Nanobody design against an archaeal 4Fe-4S binding protein

The target is a 4Fe-4S binding protein from Candidatus Aenigmatarchaeota archaeon, possibly just one domain of it.

Target sequence: MPPIIVQEKCIGCGACVAVCPYQALEMDEDNIAELVIDKCKDDWSCVPVCPTEAVLKPPADFKVTKRVYTEKEIEQMGLIVKGTNAFWKEKKE

Starting nanobody, numbered sequentially along the chain: DVQLVESGGGLVQAGGSLRLSCAASGFQGEYSYEYWGRQAPGKGREWVSGIFIEYGYTAYASSVKGRFTISRDNAKNTLYLQMNNLKPEDTALYYCVKMDFYYYYYYYYYDYYSYWGQGTQVTVSS

Co-folded model of the target and the binder:
């Protein structure tokens, strides 16, 4: 499962692009990291190198469908971010 | 303290070449990433190229791939950017950034520090 990239947290350093052995990341025209979804082989080297924790490991059943996500989109999908991980928000009544 | 000083900028005609240098003084960590960025007038910062020092992994923005080459002389603690076939759209203030990563036994316990140069101007005339 590919990573979630959080637009608002990215500082544009390109470390995730440089570390990926499959060239599955690139910088867009706004200097934000984007996922090239079809090239990703679930290597996750990009996660620990991100200095601002903008590259997240999603839950195992999450389907990454966008090259980059906003914080609002992540919240609306029912995810909670803890460090470099995203989890499904638990339903608690 | 780590200090970064860029040099090698100037005025060049389109199609020309320049070599930028970024000389670093101070301690160099085990897991360091260095990169070149640029900023054209009235525009945002753009990542150009980066290198992981220990392993030599490199990457380039699509706009410069095939024309620019990043390299490093570890003995001189100096980062380079060879810029060939320069275009007017390459006109910008070019700056280097050094990022030192610290992580413990597990990936979840890491920090980083970043150090920025002041930049060197590259102007490409048509």
């Amino acid at each position: 499962m590919p990573p979630i990239i959080v637009q608002e947290k990215c500082i544009g350093c390109g470390a995730c692009v440089a570390v990926c052995p499959y060239q599955a990341l690139e910088m867009d025209e706004d200097n934000i990291a984007e996922l090239v979804i079809d090239k990703c082989k679930d290597d996750w080297s990009c996660v620990p190198v991100c200095p601002t924790e903008a590259v997240l490991k999603p839950p195992a059943d999450f389907k990454v469908t966008k090259r980059v996500y906003t914080e609002k989109e992540i919240e609306q999908m029912g995810l909670i971010v803890k460090g470099t991980n995203a989890f499904w928000k638990e339903k608690k009544e | 303290d780590v200090q970064l000083v860029e040099s090698g900028g100037g005025l060049v005609q389109a199609g020309g070449s320049l070599r930028l240098s970024c000389a670093a003084s101070g301690f160099q960590g085990e897991y360091s990433y260095e990169y070149w960025g640029r900023q054209a007038p009235g525009k945002g910062r753009e990542w150009v190229s980066g290198i992981f020092i220990e392993y030599g992994y490199t990457a380039y923005a699509s706009s410069v791939k095939g024309r620019f080459t990043i390299s490093r002389d570890n003995a001189k603690n100096t980062l380079y950017l060879q810029m060939n076939n320069l275009k007017p759209e390459d006109t910008a203030l070019y700056y280097c950034v050094k990022m030192d990563f610290y992580y413990y036994y597990y990936y979840y316990y890491y920090d980083y520090y970043s150090y920025w140069g002041q930049g060197t101007q590259v102007t490409v005339s048509s």

All structures and effects on binding here are a prediction model's estimates, and none has been measured.

1. The first trial makes the replacement Tyr112→Met in the starting binder, our initial reference. This CDR3 tyrosine rests against target Pro51. Predicted affinity for the variant goes down, so the reference stays. Methionine still reaches Pro51, so the contacts alone don't explain the drop, though a flexible chain may fit the proline less snugly.

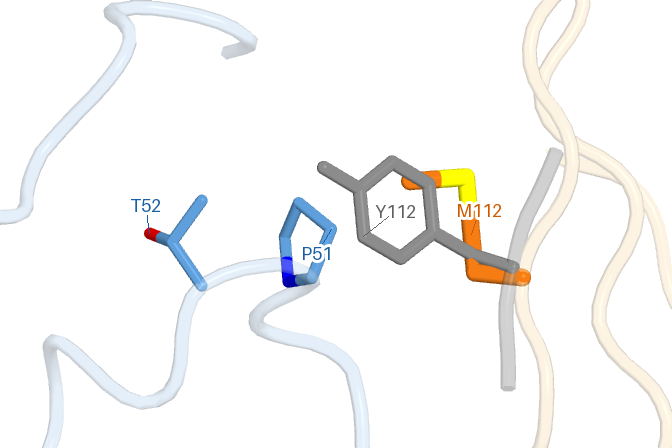
Tyr112→Met near target Pro51 and Thr52, with the old side chain gray, the new one orange and target residues blue. Throughout, dashed lines are the polar contacts of just the one model drawn; some don't hold up in repeat predictions, and the text doesn't count them.

2. Next is Gly50→Asp + Tyr110→Ile. Binder Gly50, in CDR2, grazes target Ala18, while Tyr110, in CDR3, hydrogen-bonds to the backbone of target Cys50. The modelled effect on binding is strongly negative, and the pair is dropped. The variant has no reliable placement on the target. Aspartate may crowd a tight spot with charge, and isoleucine cannot make that hydrogen bond, but their effects can't be separated.

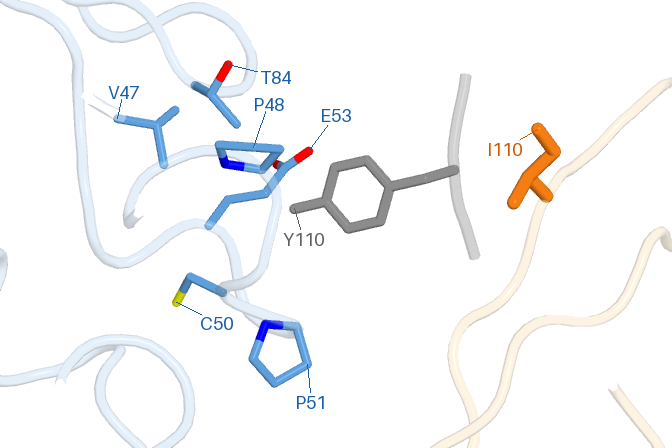
Tyr110→Ile, laid onto the earlier pose, near target Pro48, Cys50 and Pro51.

3. Phe52→Leu changes a CDR2 ring that lies against target Ala15, Ala18, Val19 and Val49. The leucine form is predicted to perform far worse than the reference and is discarded. No convincing complex emerges. Leucine is hydrophobic too, so what matters is probably the broad, flat ring spanning these small nonpolar residues.

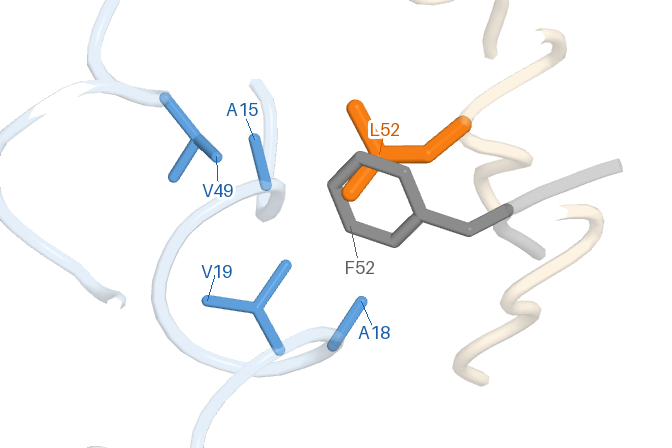
Phe52→Leu beside target Ala15, Ala18, Val19 and Val49.

4. Tyr33→Thr alters a CDR1 residue that covers target Cys13, Gly14 and Ala15 and hydrogen-bonds to their backbone. Computed affinity falls sharply, and the tyrosine stays. The model can no longer dock the binder with confidence. Threonine has a hydroxyl, but is presumably too short to deliver it to that backbone or to replace the ring's surface.

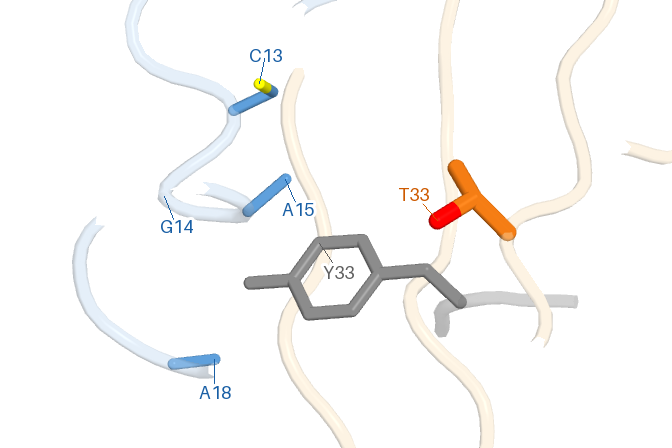
Tyr33→Thr beside target Cys13, Gly14, Ala15 and Ala18.

5. This trial combines Tyr57→Leu + Tyr112→Ile. Binder Tyr57, in CDR2, only brushes target Ala18, and Tyr112 sits against target Pro51. The predicted effect on binding is positive, making this the new reference. Leu57 lightly touches target Ala18 and Val19, Ile112 keeps the Pro51 contact, and binder Tyr110 loses its hydrogen bond to target Cys50. Branched aliphatic chains may suit these nonpolar patches, though neither replacement can claim the gain alone.

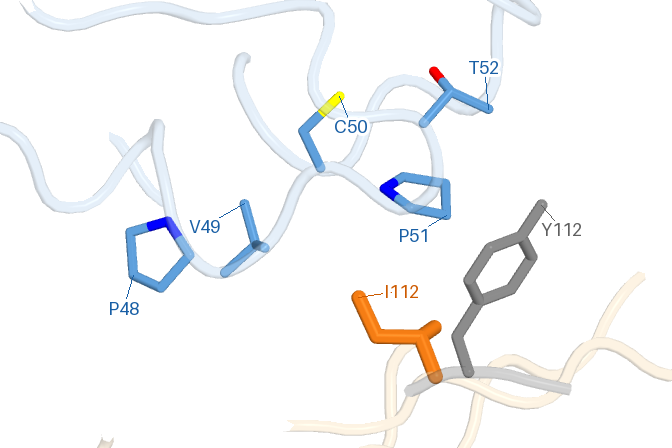
Tyr112→Ile near target Val49, Cys50 and Pro51.

6. Leu57→Arg revisits the leucine that skims target Ala18 and Val19. The arginine form is expected to bind better than the reference and takes its place. Arg57 hydrogen-bonds to the backbone of target Val19 and lies along Val19 and Pro21, while binder Tyr33 gains contact with target Ala18. This gain belongs to a single replacement. Arginine likely works through reach, with a long stem for the nonpolar surface and a tip that can donate to a backbone carbonyl.

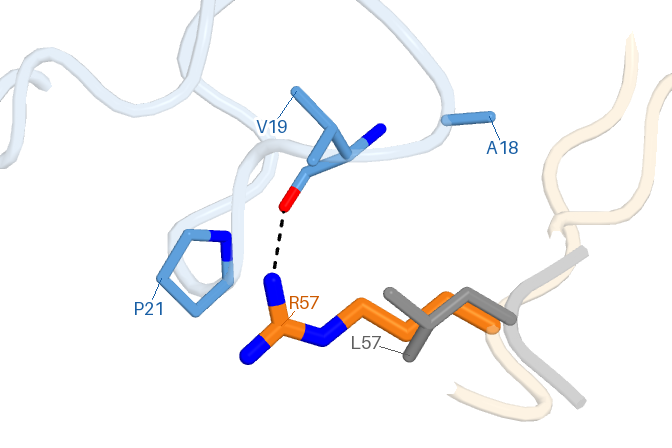
Leu57→Arg beside target Ala18, Val19 and Pro21.

7. In Tyr35→Glu + Ala59→Thr, the old CDR1 tyrosine contacts target Cys13, and the CDR2 alanine nestles against target Val17 and Ala18. Predicted affinity goes down steeply, so neither is kept. The binding mode becomes uncertain. A carboxylate seems a poor substitute for a ring against cysteine, and threonine may be too bulky for the alanine's space; either could be responsible.

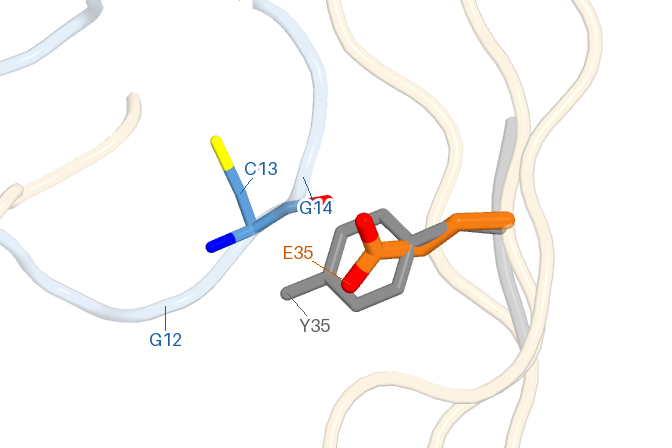
Tyr35→Glu, laid onto the earlier pose, near target Gly12, Cys13 and Gly14.

8. Now comes Tyr33→Trp + Gly50→Arg. Binder Tyr33 hydrogen-bonds to the target backbone from Cys13 to Ala15, and Gly50 just reaches target Ala18. The computed effect on binding is severely negative, leaving the reference unchanged. No dependable pose is found. Tryptophan is aromatic but lacks the hydroxyl, and arginine needs far more room than glycine, so lost bonding and crowding are both plausible.

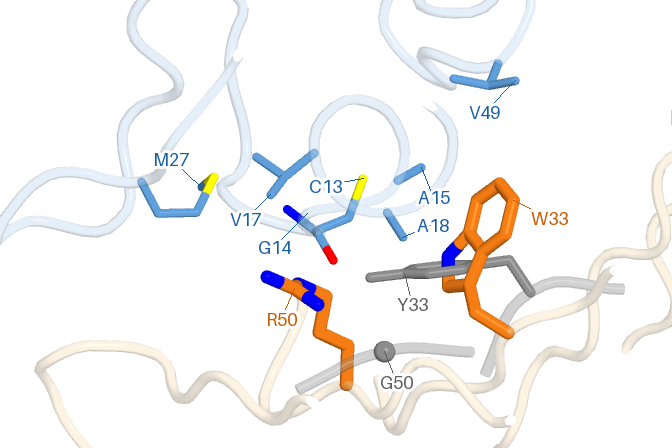
Tyr33→Trp + Gly50→Arg near target Cys13, Gly14, Ala15 and Ala18.

9. Tyr33→Ser acts alone on the tyrosine that bonds to the target's Cys13 to Ala15 backbone and also meets its Ala18. The serine form is modelled as performing much worse than the reference and is set aside. Its position on the target is unresolved. As with threonine, a hydroxyl on a short side chain appears to be no substitute for one held out on a ring.

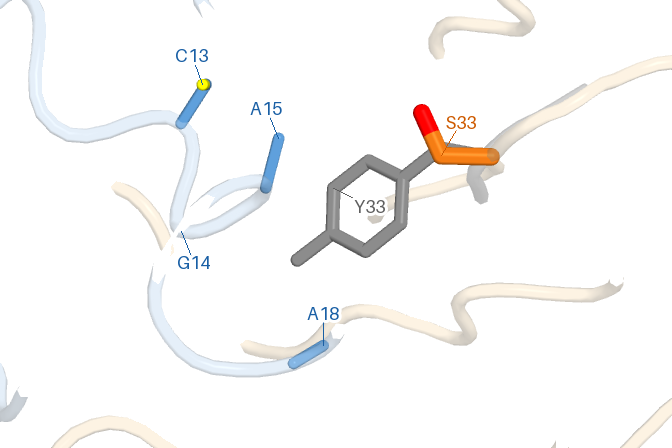
Tyr33→Ser beside target Cys13, Gly14, Ala15 and Ala18.

10. This trial is Arg57→Tyr + Tyr110→Pro + Asp111→Asn + Ile112→Tyr. In the reference, Arg57 engages target Val19 and Pro21, Tyr110 meets target Pro48, Asp111 has no lasting contact, and Ile112 covers target Val49 and Pro51. Expected affinity goes down, and the set is not adopted. The binder shifts: Tyr57 touches only target Val19, Pro110 meets target Glu53, Asn111 stays unengaged, and Tyr112 contacts target Ile11, Pro51 and Thr52. Binder Tyr33 trades target Ala18 for Cys13, and Phe101 trades target Val49 for Pro51. The new contacts apparently fail to make up for those lost, including the arginine's.

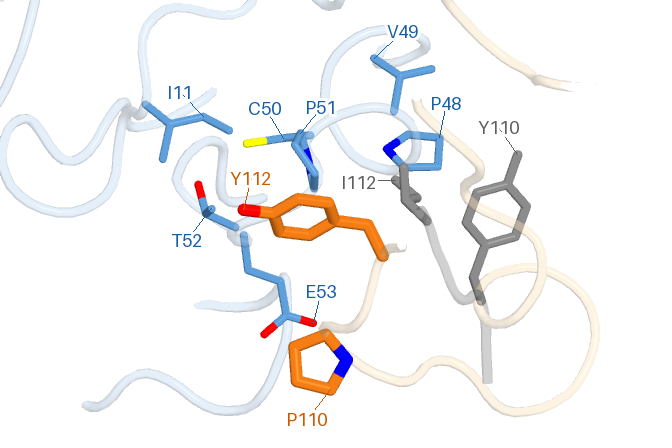
Ile112→Tyr + Tyr110→Pro near target Ile11, Pro48, Pro51, Thr52 and Glu53.

11. Tyr35→Pro + Met99→Glu changes binder residues that both touch target Cys13, with Met99 of CDR3 also reaching target Pro51. The predicted effect on binding is heavily negative, and both are rejected. The model settles on no trustworthy arrangement. Proline could distort the binder's strand, while glutamate would put charge against a nonpolar patch. The blame can't be divided.

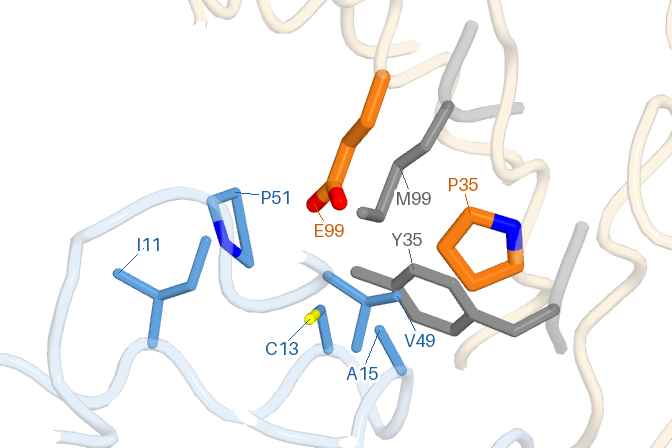
Met99→Glu + Tyr35→Pro near target Ile11, Cys13 and Pro51.

12. With Arg57→Val + Tyr110→Leu, the residues replaced are the arginine at target Val19 and Pro21 and the tyrosine at target Pro48. This form is computed to perform far worse than the reference, which stands. A pose survives, with Leu110 still against Pro48, but Val57 merely grazes target Ala18. Losing the arginine's reach is the likelier cause, although the leucine may contribute.

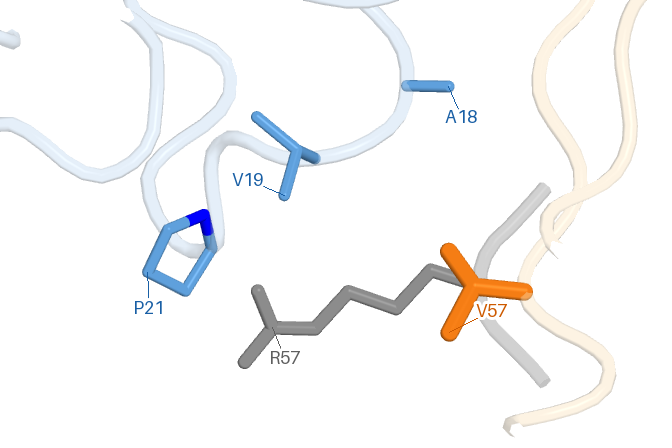
Arg57→Val beside target Ala18, Val19 and Pro21.

13. Next is Glu34→Met + Phe52→Tyr + Tyr108→Pro + Tyr110→Pro. Binder Glu34 and Tyr108 make no consistent target contact, Phe52 covers target Ala15, Ala18, Val19 and Val49, and Tyr110 touches target Pro48. Predicted affinity goes up, and all four enter the reference. Tyr52 gives up Val49 but keeps its other contacts and hydrogen-bonds to the backbone of target Ala15. Met34 stays off the target. Pro110 rests on target Pro48, Pro108 brushes it, and binder Tyr109 now meets target Val47 and Pro48. The added hydroxyl and a CDR3 stiffened by prolines may both help, but no replacement is tested alone.

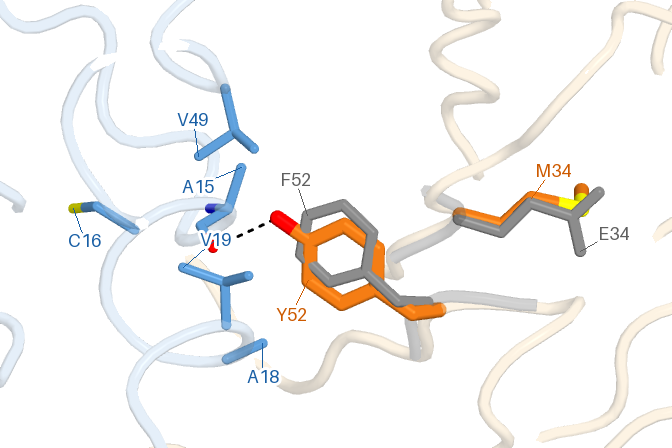
Phe52→Tyr + Glu34→Met, with target Ala15, Ala18, Val19 and Val49.

14. Tyr35→Ala + Phe101→Leu replaces the binder's rings at target Cys13 and Val49, respectively. The expected effect on binding is sharply negative, so the rings stay. The complex is no longer modelled with confidence. Both replacements are nonpolar but smaller, which suggests gaps in the packing at one site or both.

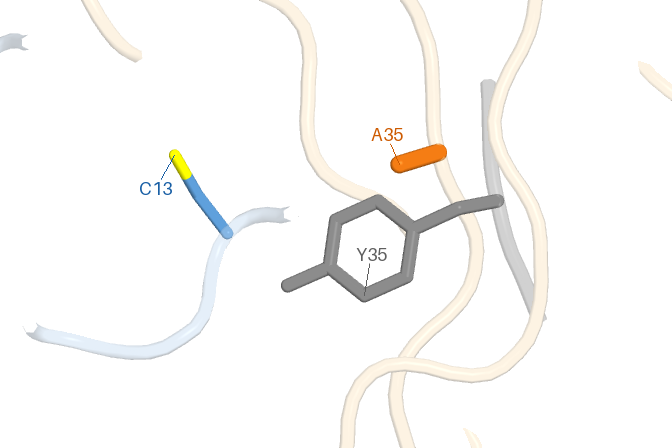
Tyr35→Ala beside target Cys13.

15. Gln28→Thr changes a CDR1 residue with no persistent target contact. The threonine form is predicted to perform on a par with the reference, which keeps its glutamine. Threonine doesn't engage the target either, so this position probably lies outside the interface.

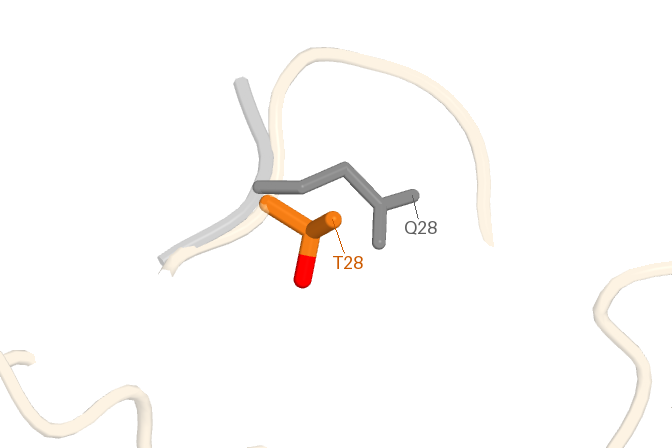
Gln28→Thr, with no target residue close enough to be drawn.

16. This trial makes Tyr33→Val + Arg57→Met + Ala59→Val + Phe101→Met. Binder Tyr33 bonds to the target's Cys13 to Ala15 backbone, Arg57 now lies over target Ala18, Val19 and Pro21, Ala59 meets target Val17 and Ala18, and Phe101 meets target Val49. Modelled affinity drops a long way, and nothing is carried forward. No credible docking remains. Given trials 4 and 9, losing Tyr33 could be enough, so this says little about the other replacements.

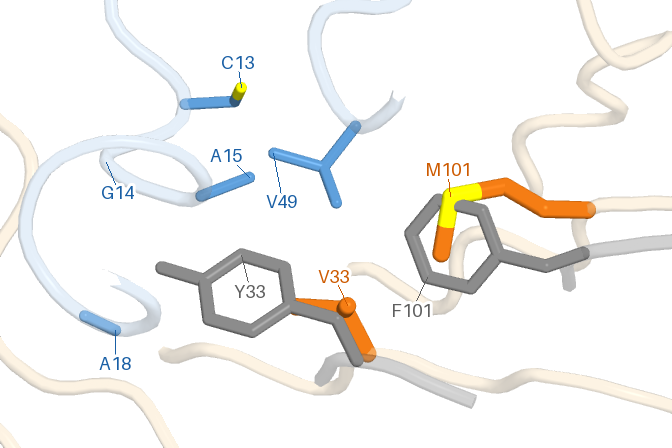
Tyr33→Val + Phe101→Met, laid onto the earlier pose, near target Cys13, Gly14, Ala15 and Val49.

17. In Tyr35→Val + Ile112→Leu, the old tyrosine touches target Cys13 and the isoleucine sits against target Val49 and Pro51. The computed effect on binding is strongly negative, and the reference holds. The binder's placement is again unreliable. Leucine is a modest change from isoleucine, and every variant lacking Tyr35 has fared this way, so I suspect the missing ring, though it is never removed alone.

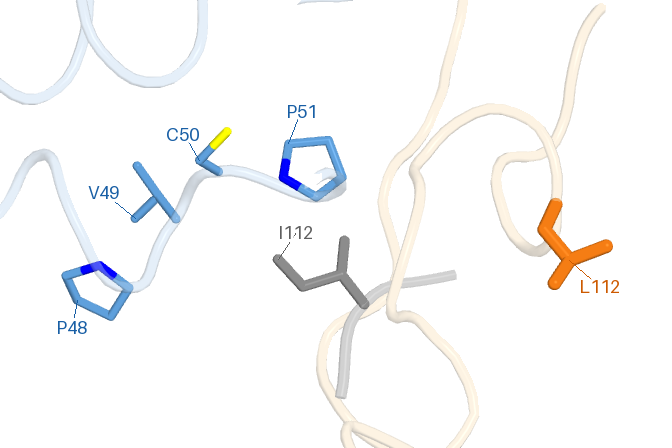
Ile112→Leu, laid onto the earlier pose, near target Pro48, Val49 and Pro51.

18. Here the replacements are Tyr33→Thr + Tyr52→Trp + Pro108→Leu + Tyr109→Gln. Binder Tyr33 and Tyr52 both hydrogen-bond to the target backbone around Ala15, Pro108 skims target Pro48, and Tyr109 lies against target Val47 and Pro48. This form is expected to perform far worse than the reference and is dropped. It yields no well-defined complex. Tyr33→Thr did the same alone in trial 4, so the others can't be judged individually.

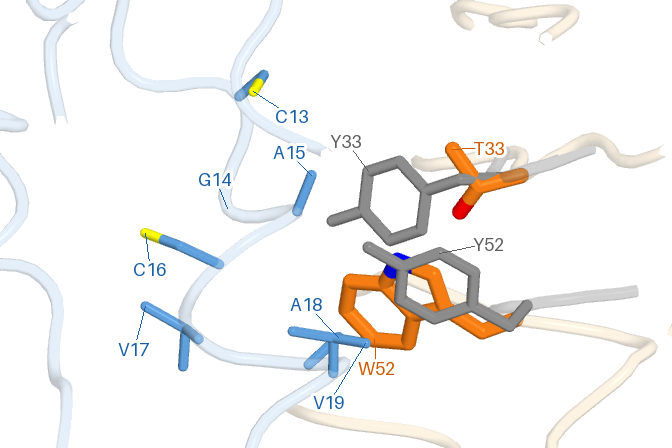
Tyr52→Trp + Tyr33→Thr, laid onto the earlier pose, near target Cys13, Gly14, Ala15, Ala18 and Val19.

The best design overall comes from trial 13 and carries Glu34→Met + Phe52→Tyr + Tyr57→Arg + Tyr108→Pro + Tyr110→Pro + Tyr112→Ile. It is predicted to bind far better than the start, with a confidently modelled interface.

Final sequence: DVQLVESGGGLVQAGGSLRLSCAASGFQGEYSYMYWGRQAPGKGREWVSGIYIEYGRTAYASSVKGRFTISRDNAKNTLYLQMNNLKPEDTALYYCVKMDFYYYYYYPYPDIYSYWGQGTQVTVSS

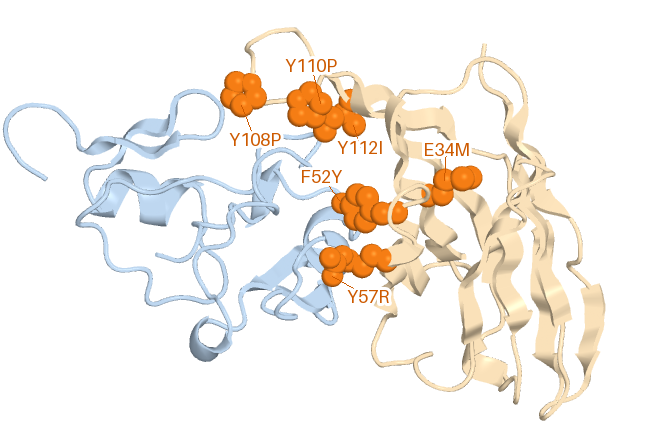
The final complex, with the target pale blue, the binder pale orange and side chains that differ from the start as orange spheres.

For this target, the predictions favor covering small nonpolar residues while hydrogen-bonding to exposed backbone. At the target's Cys13 to Val19 stretch, that means tyrosine at binder position 33 and an aromatic ring at 52, with tyrosine in the best design. Arginine is preferred at 57, probably for its reach to target Pro21, since its hydrogen bond is absent from the final model. Framework Trp47 contacts target Cys13, Gly14, Val17 and Met27, and the backbones of binder Arg45 and Trp47 bond to target Asn31, though neither position was varied.

Along the target's Val47 to Pro51 loop, the favored binder surface is largely hydrophobic: Met99, Phe101, Tyr109, Pro110 and Ile112. Keeping binder Tyr35 against target Cys13, and small residues at binder positions 50 and 59, also looks wise. All of these preferences rest mostly on combined replacements or modelled contacts.

The predictions argue most clearly against shortening binder Tyr33 or putting leucine at 52. More tentatively, they disfavor short side chains at 57, removing the ring at 35, and introducing charge at 35, 50 or 99.